The target is a glycolipid-binding protein from Bacteroidota.

Target sequence: MDPIIWKGILYHSLEYFNLIENRENYVVISKIIGSFENTAYFVSYQITIDKNWLVQNFTVEYEVNGKKSNLKGLKNGNSWNINDTDRPEFSDFKYIDISLTPFTNTLPINNLNLPEGQSSEINVIYINILEDKIIPVKQQYTKIGKSGYIYENIPKNFKAQISVDDSGLVENYPGLFEKVYYK

Starting nanobody, numbered sequentially along the chain: QVQLQESGGGLVQPGGSLRLSCAASGFRFELAIMSWVRQAPGEGREWVSGINNDGDVKDYADSVKGRFTIARDNVKNTLYLLMDSLKSDDTAVYYCAKKSGFYIPLSSLEHYSWGQGTQVTVSS

Predicted complex (target, then binder):
Amino acid sequence: MDPIIWKGILYHSLEYFNLIENRENYVVISKIIGSFENTAYFVSYQITIDKNWLVQNFTVEYEVNGKKSNLKGLKNGNSWNINDTDRPEFSDFKYIDISLTPFTNTLPINNLNLPEGQSSEINVIYINILEDKIIPVKQQYTKIGKSGYIYENIPKNFKAQISVDDSGLVENYPGLFEKVYYK
Amino acid sequence: QVQLQESGGGLVQPGGSLRLSCAASGFRFELAIMSWVRQAPGEGREWVSGINNDGDVKDYADSVKGRFTIARDNVKNTLYLLMDSLKSDDTAVYYCAKKSGFYIPLSSLEHYSWGQGTQVTVSS
């Protein structure tokens, strides 16, 4: 697959994204540079994803105003280990959400495969890069139209309509991200 | 640079009504979680009401429920507070406030950018 570039509008960023399809899985590799509210950041992530779009493992390296951090997540059955620490609050979680990129929206979009008009509430490992925190959150996805989804956080403080391509990769997330390069 | 400008305050008798407006610029208003916060003389800030980015989820402090209505116009980039049945206890400077985070409850006072405020005085 040819690379994708996303422009972050709210975050004033560029992301260089690659998806590699292997026989047994997908591997995504991406780098982001950007800024938000006088905070400069760099993010490098790699995610291994099975053919059902479920995450097997991830590595996220990031730097926020010069402070470096590194996350390594491994799924073992229904449990999660992050940085060599078992995280029981994430038991049975299927999805991650890395802040500052639209890519991780693709995970529930492709895995849930919702019929038009249907909604699903999901539990997500939310990786908040700028705050350097990892917390459980709930989100809702609703399929609308041909290539559209309504995304809502819970407790529903934020709502947006996301459009995706035929692969489920984000084309437009109004005000937050847009795809500015593809082949 | 977030800019928030409140208007519509003034002097009103108990039982009266006022409509506050907040003109917003310098950010994507339609993505922002917005609140009204008030501060009476000599007191700390009190959260009054909040509204999600789309305008369909609203919350109110118990002291104003049933009397105040929050609304937004994402085309005009304006936040509103309709205040009915005003009481002397409602006397305060009212601030328009923008949250910087998404997973923070509407009633939280954290991570706000603030307007300059508009005075509301309820006096017989």

Every structure here, and every gain, loss or tie, is a computed estimate rather than a measurement.

## Round 1: N53Y

Q: The binder's Asn53, in CDR2, rests against target Phe158 and hydrogen-bonds to the backbone of target Lys159. What does N53Y do?

A: Predicted affinity falls sharply, and the starting design stays. The variant has no reliable modelled pose. Tyrosine is probably too bulky for a spot where a short amide meets the target's main chain.

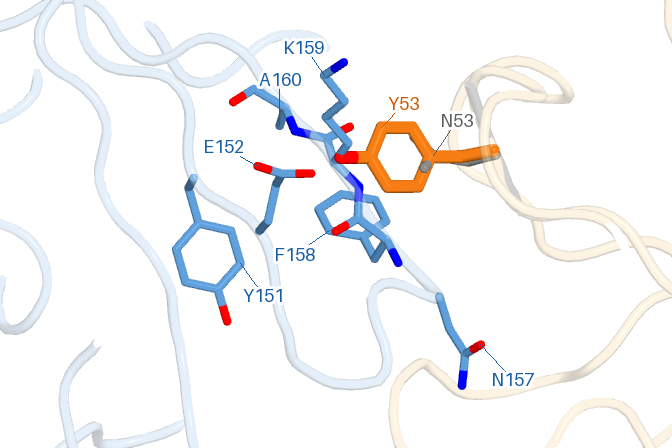
N53Y laid onto the earlier design's pose, with the old side chain gray, the new one orange, and target residues including Phe158 and Lys159 blue. These views use one predicted model apiece and draw its polar contacts as dashes; the text goes by what most predictions agree on, which may be fewer bonds.

## Round 2: N52D

Q: Next door in CDR2, Asn52 hydrogen-bonds to the backbone of target Lys156 and touches target Asn157. How does N52D fare?

A: It is strongly disfavored by the calculation and is dropped, with no trustworthy pose to inspect. Aspartate has nearly the same shape, so the likely trouble is its negative charge or its inability to donate a hydrogen bond.

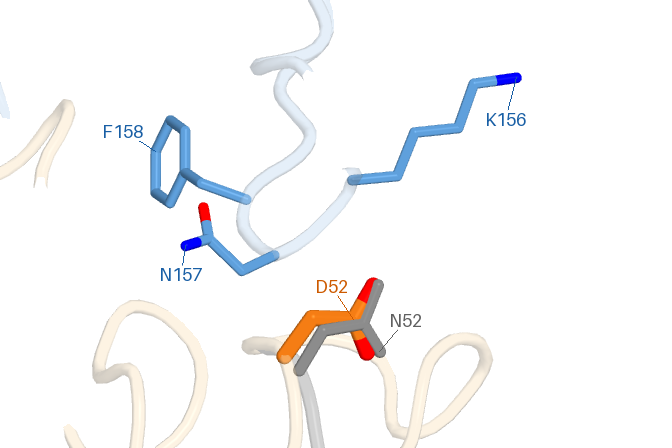
N52D beside target Lys156, Asn157 and Phe158.

## Round 3: D54E/L106H

Q: Asp54 in CDR2 forms a salt bridge with target Lys159, while Leu106 in CDR3 leans on target Asn157. What follows from D54E/L106H?

A: Predicted affinity decreases, and neither change is kept. The binder's placement is uncertain, and the cost could come from the longer acid, the more polar histidine, or both.

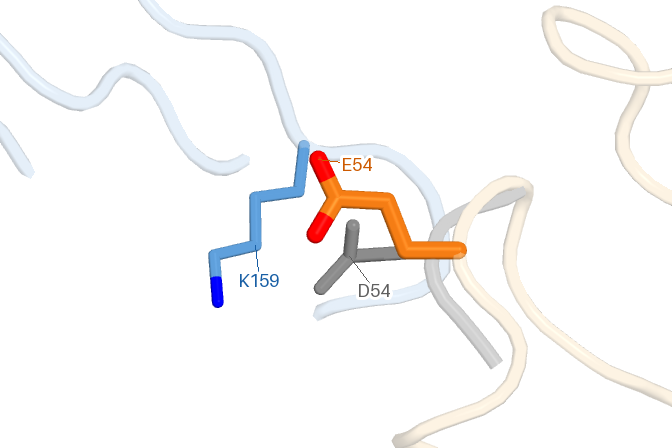
D54E with target Lys159.

## Round 4: V57N/H111K

Q: Val57 in CDR2 only grazes target Lys156, and His111 in CDR3 hardly reaches target Glu131. What is the effect of V57N/H111K?

A: Predicted affinity rises, and both changes enter the best design so far. Asn57 lies against target Lys156 and hydrogen-bonds to the target backbone at Pro155 and Lys156, while Lys111 forms a salt bridge with target Glu131. Each turns a marginal contact into a polar pairing that plausibly helps, but their contributions cannot be separated.

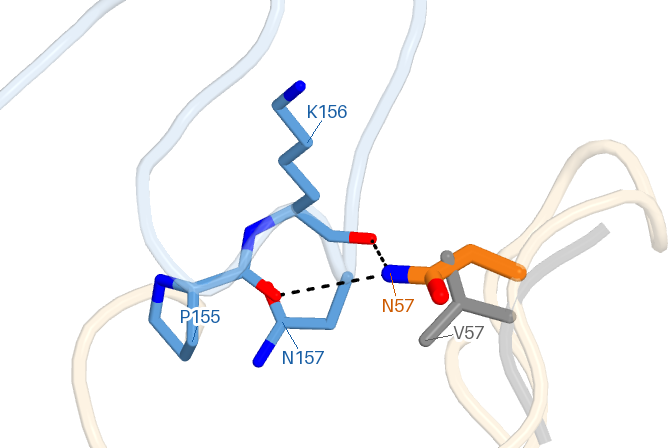
V57N near target Pro155, Lys156 and Asn157.

## Round 5: D54R

Q: The binder's Asp54 both touches target Lys159 and pairs with its charge. What happens when D54R puts a positive side chain there?

A: Predicted affinity is about the same, so Asp54 stays. Arginine loses the salt bridge but still lies against the lysine. This suggests that the charge pair adds little, perhaps because the binder's Asp56 also pairs with that lysine.

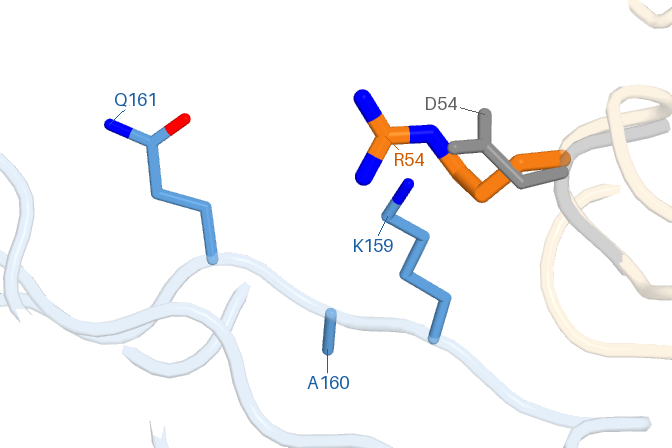
D54R alongside target Lys159, Ala160 and Gln161.

## Round 6: D54Y

Q: What if D54Y replaces the same aspartate, the partner of target Lys159, with a neutral aromatic residue?

A: The change is predicted to be helpful and is carried forward. Tyr54 contacts target Lys159 and Ala160 and hydrogen-bonds to the backbone of target Gln161. The wider reach might matter, or the benefit might come from no longer having to strip water from a charged side chain.

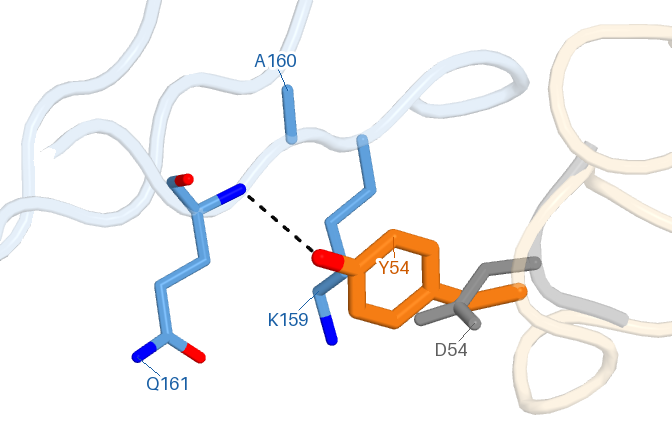
D54Y with target Lys159, Ala160 and Gln161.

## Round 7: Y103F

Q: Tyr103 in CDR3 sits among target Tyr126, Val137 and Asn153, and hydrogen-bonds to target Gln139 and Tyr151. What comes of removing its hydroxyl with Y103F?

A: Predicted affinity is lower than for the best design so far, which keeps Tyr103. Phenylalanine holds the same ring contacts but loses the hydrogen bonds. The hydroxyl therefore appears to earn its place by satisfying the polar groups around the ring.

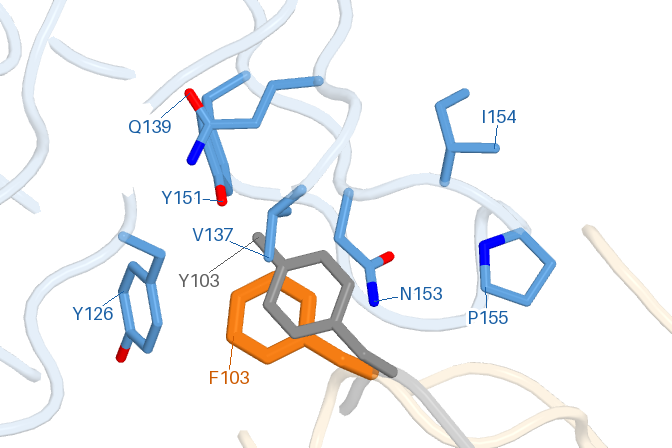
Y103F among target Tyr126, Val137, Gln139, Tyr151 and Asn153.

## Round 8: N53Q

Q: The binder's Asn53 touches target Phe158 and bonds to the backbone of target Lys159. How does N53Q, the same amide on a longer stem, compare?

A: Predicted affinity decreases steeply, so asparagine remains. No dependable pose emerges, but the result suggests that the amide has to sit at a particular distance from the binder's backbone.

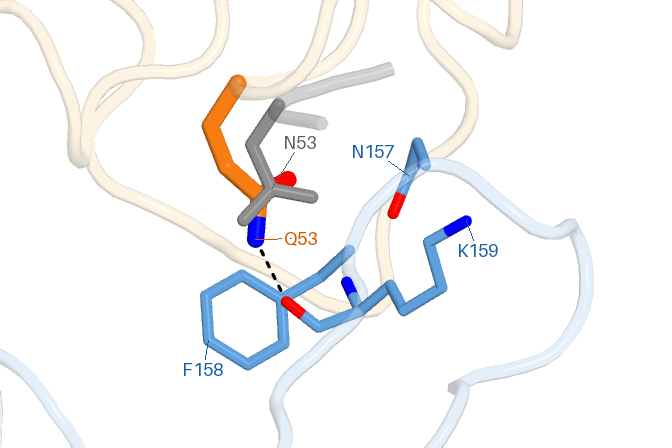
N53Q next to target Asn157, Phe158 and Lys159.

## Round 9: L106F

Q: Leu106 in CDR3 lies against target Asn157. What does an aromatic ring do there, in L106F?

A: Predicted affinity increases, and Phe106 joins the best design so far. It still contacts target Asn157, and the binder's neighboring Pro105 now meets target Pro155. The flat ring may cover the asparagine more fully or settle the loop closer to the target.

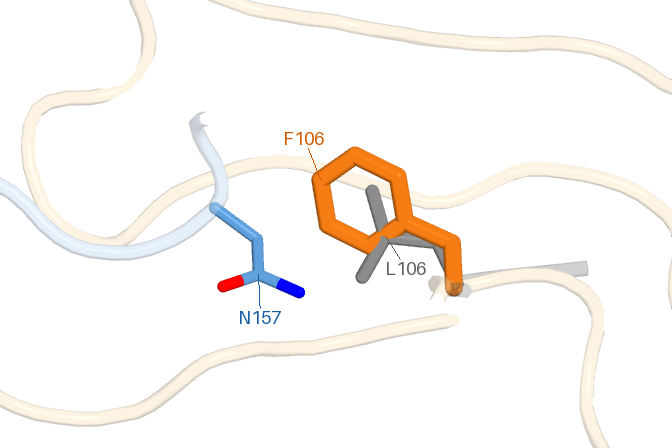
L106F with target Asn157.

## Round 10: N52F

Q: At this stage the binder's Asn52 touches target Asn157, without its earlier backbone hydrogen bond. What is the result of N52F?

A: The change is predicted to be very harmful and is discarded. The binder cannot be placed with confidence, though crowding by the large ring is a reasonable guess. Together with N52D, this points to a need for a small, neutral, polar side chain.

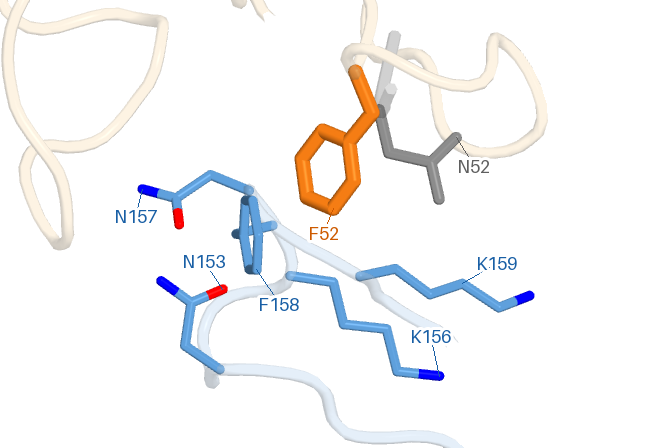
N52F near target Asn153, Lys156, Asn157 and Phe158.

## Round 11: Y54F

Q: The binder's Tyr54 rests on target Lys159 and Ala160 and bonds to the backbone of target Gln161. What happens when Y54F takes away its hydroxyl?

A: Predicted affinity holds roughly steady, and Tyr54 is retained. Phenylalanine keeps the packing and gives up the hydrogen bond. Unlike the hydroxyl of the binder's Tyr103, this one seems dispensable.

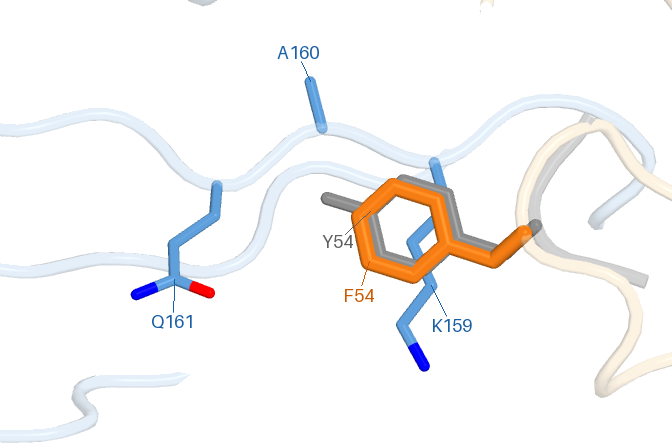
Y54F beside target Lys159, Ala160 and Gln161.

## Round 12: I33A

Q: Ile33 in CDR1 is another binder residue touching target Asn157. How does trimming it with I33A turn out?

A: Alanine is favored by the calculation and is carried forward. Ala33 still touches target Asn157, and the backbone of the binder's Asn53 gains a hydrogen bond to the backbone of that same residue. The smaller side chain probably lets the main chains draw together.

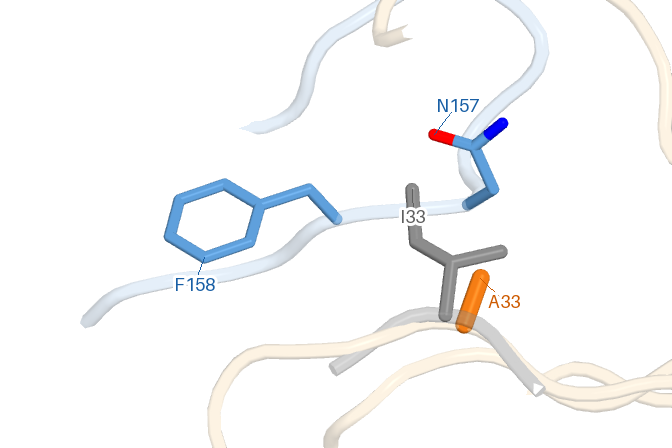
I33A with target Asn157 and Phe158.

## Round 13: N53R/Y103E

Q: The binder's Asn53 now engages target Asn157, Phe158 and Lys159, while its Tyr103 sits by target Tyr126, Val137 and Asn153 and bonds to Gln139 and Tyr151. What does N53R/Y103E do?

A: Predicted affinity is far lower, and both changes are dropped. There is no credible pose to read. Arginine is likely too long for the asparagine's place, and glutamate offers a charge where a ring used to pack, but the loss cannot be assigned to either alone.

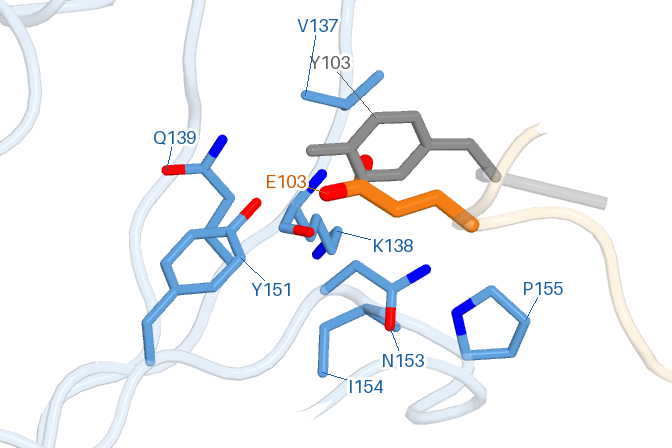
Y103E laid onto the earlier design's pose, near target Val137, Gln139, Tyr151 and Asn153.

## Round 14: Y54T/E110D

Q: The binder's Tyr54 spans target Lys159 to Gln161, whereas Glu110 in CDR3 has no lasting contact with the target. What about Y54T/E110D?

A: The pair leaves predicted affinity essentially unchanged and is not adopted. Thr54 touches only target Lys159, and Asp110 finds no regular partner either. Both changes may be neutral, or their effects may cancel.

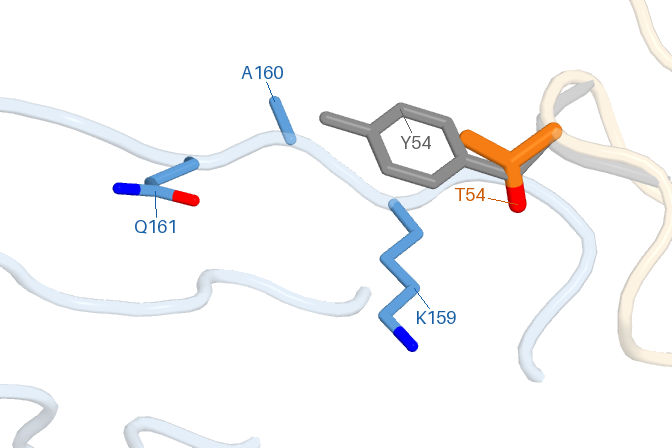
Y54T with target Lys159, Ala160 and Gln161.

## Round 15: Y54T

Q: How does Y54T fare alone, replacing the tyrosine that reaches target Lys159, Ala160 and Gln161?

A: It is predicted to be harmless, with no clear gain, so Tyr54 stays. Threonine again contacts only target Lys159. Tyrosine's extra contacts thus do not readily explain its advantage in round 6. Lack of charge, which it shares with phenylalanine and threonine, may be the better explanation.

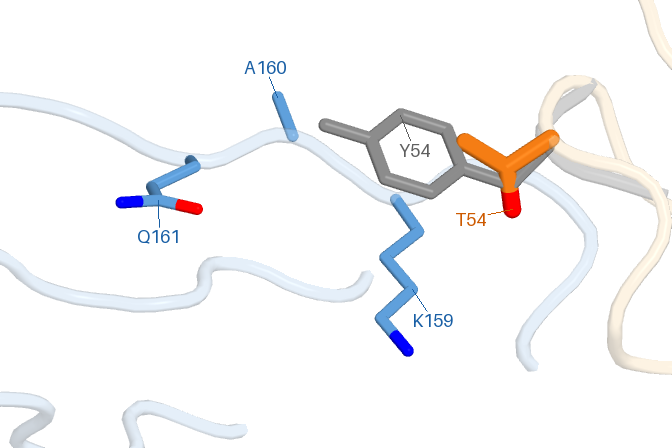
Y54T near target Lys159, Ala160 and Gln161.

## Round 16: N53Q

Q: With Ala33 and Phe106 in the binder, Asn53 touches target Phe158 and bonds to the target backbone at Asn157 and Lys159. What does N53Q do in this setting?

A: Predicted affinity again falls a long way, and Asn53 is kept. Gln53 contacts target Phe158 and Lys159 and still bonds to the latter's backbone, but the main-chain bond to target Asn157 is gone. The binder's Tyr54 also loses target Ala160 and Gln161, and its Arg28 loses target Leu10. The extra length appears to nudge the surrounding loops out of position.

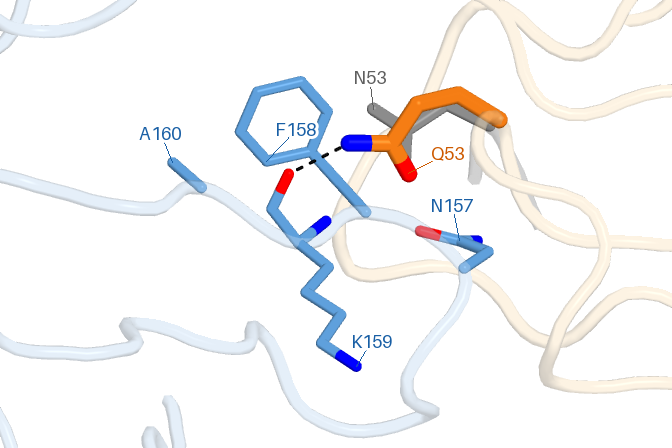
N53Q beside target Asn157, Phe158, Lys159 and Ala160.

## The best design overall

The design from round 12 comes out on top. It carries I33A/D54Y/V57N/L106F/H111K, and its predicted affinity is far higher than that of the starting nanobody, with a confidently modelled interface.

Final sequence: QVQLQESGGGLVQPGGSLRLSCAASGFRFELAAMSWVRQAPGEGREWVSGINNYGDNKDYADSVKGRFTIARDNVKNTLYLLMDSLKSDDTAVYYCAKKSGFYIPFSSLEKYSWGQGTQVTVSS

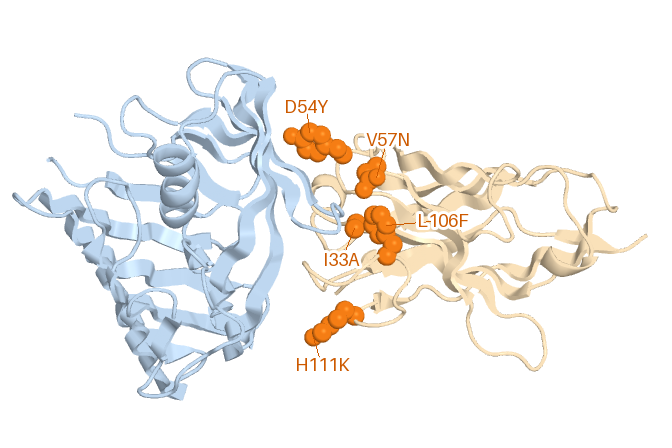
The whole final complex, with the target pale blue, the binder pale orange and the side chains that differ from the start as orange spheres.

## What this target wants

The predictions favor a binder that fits closely along the target from Asn153 to Lys159 and hydrogen-bonds to its backbone. Target Asn157 is the hub, met by binder positions 33, 52, 53, 104 and 106, while target Phe158 is covered by the binder's Leu31, Asn53 and Phe102. Asparagine is favored at binder positions 52 and 53, a small alanine over isoleucine at 33, and an aromatic phenylalanine over leucine at 106.

At binder position 103 the calculation prefers tyrosine, whose hydroxyl reaches target Gln139 and Tyr151. Asn57 and Lys111 are favored as a pair, offering an amide to the backbone of target Lys156 and a positive charge to target Glu131. Binder position 54 is permissive, with uncharged tyrosine, phenylalanine and threonine faring about equally.

The predictions argue against lengthening the binder's Asn53, putting an acid or a bulky ring in place of its Asn52, and removing the hydroxyl from its Tyr103.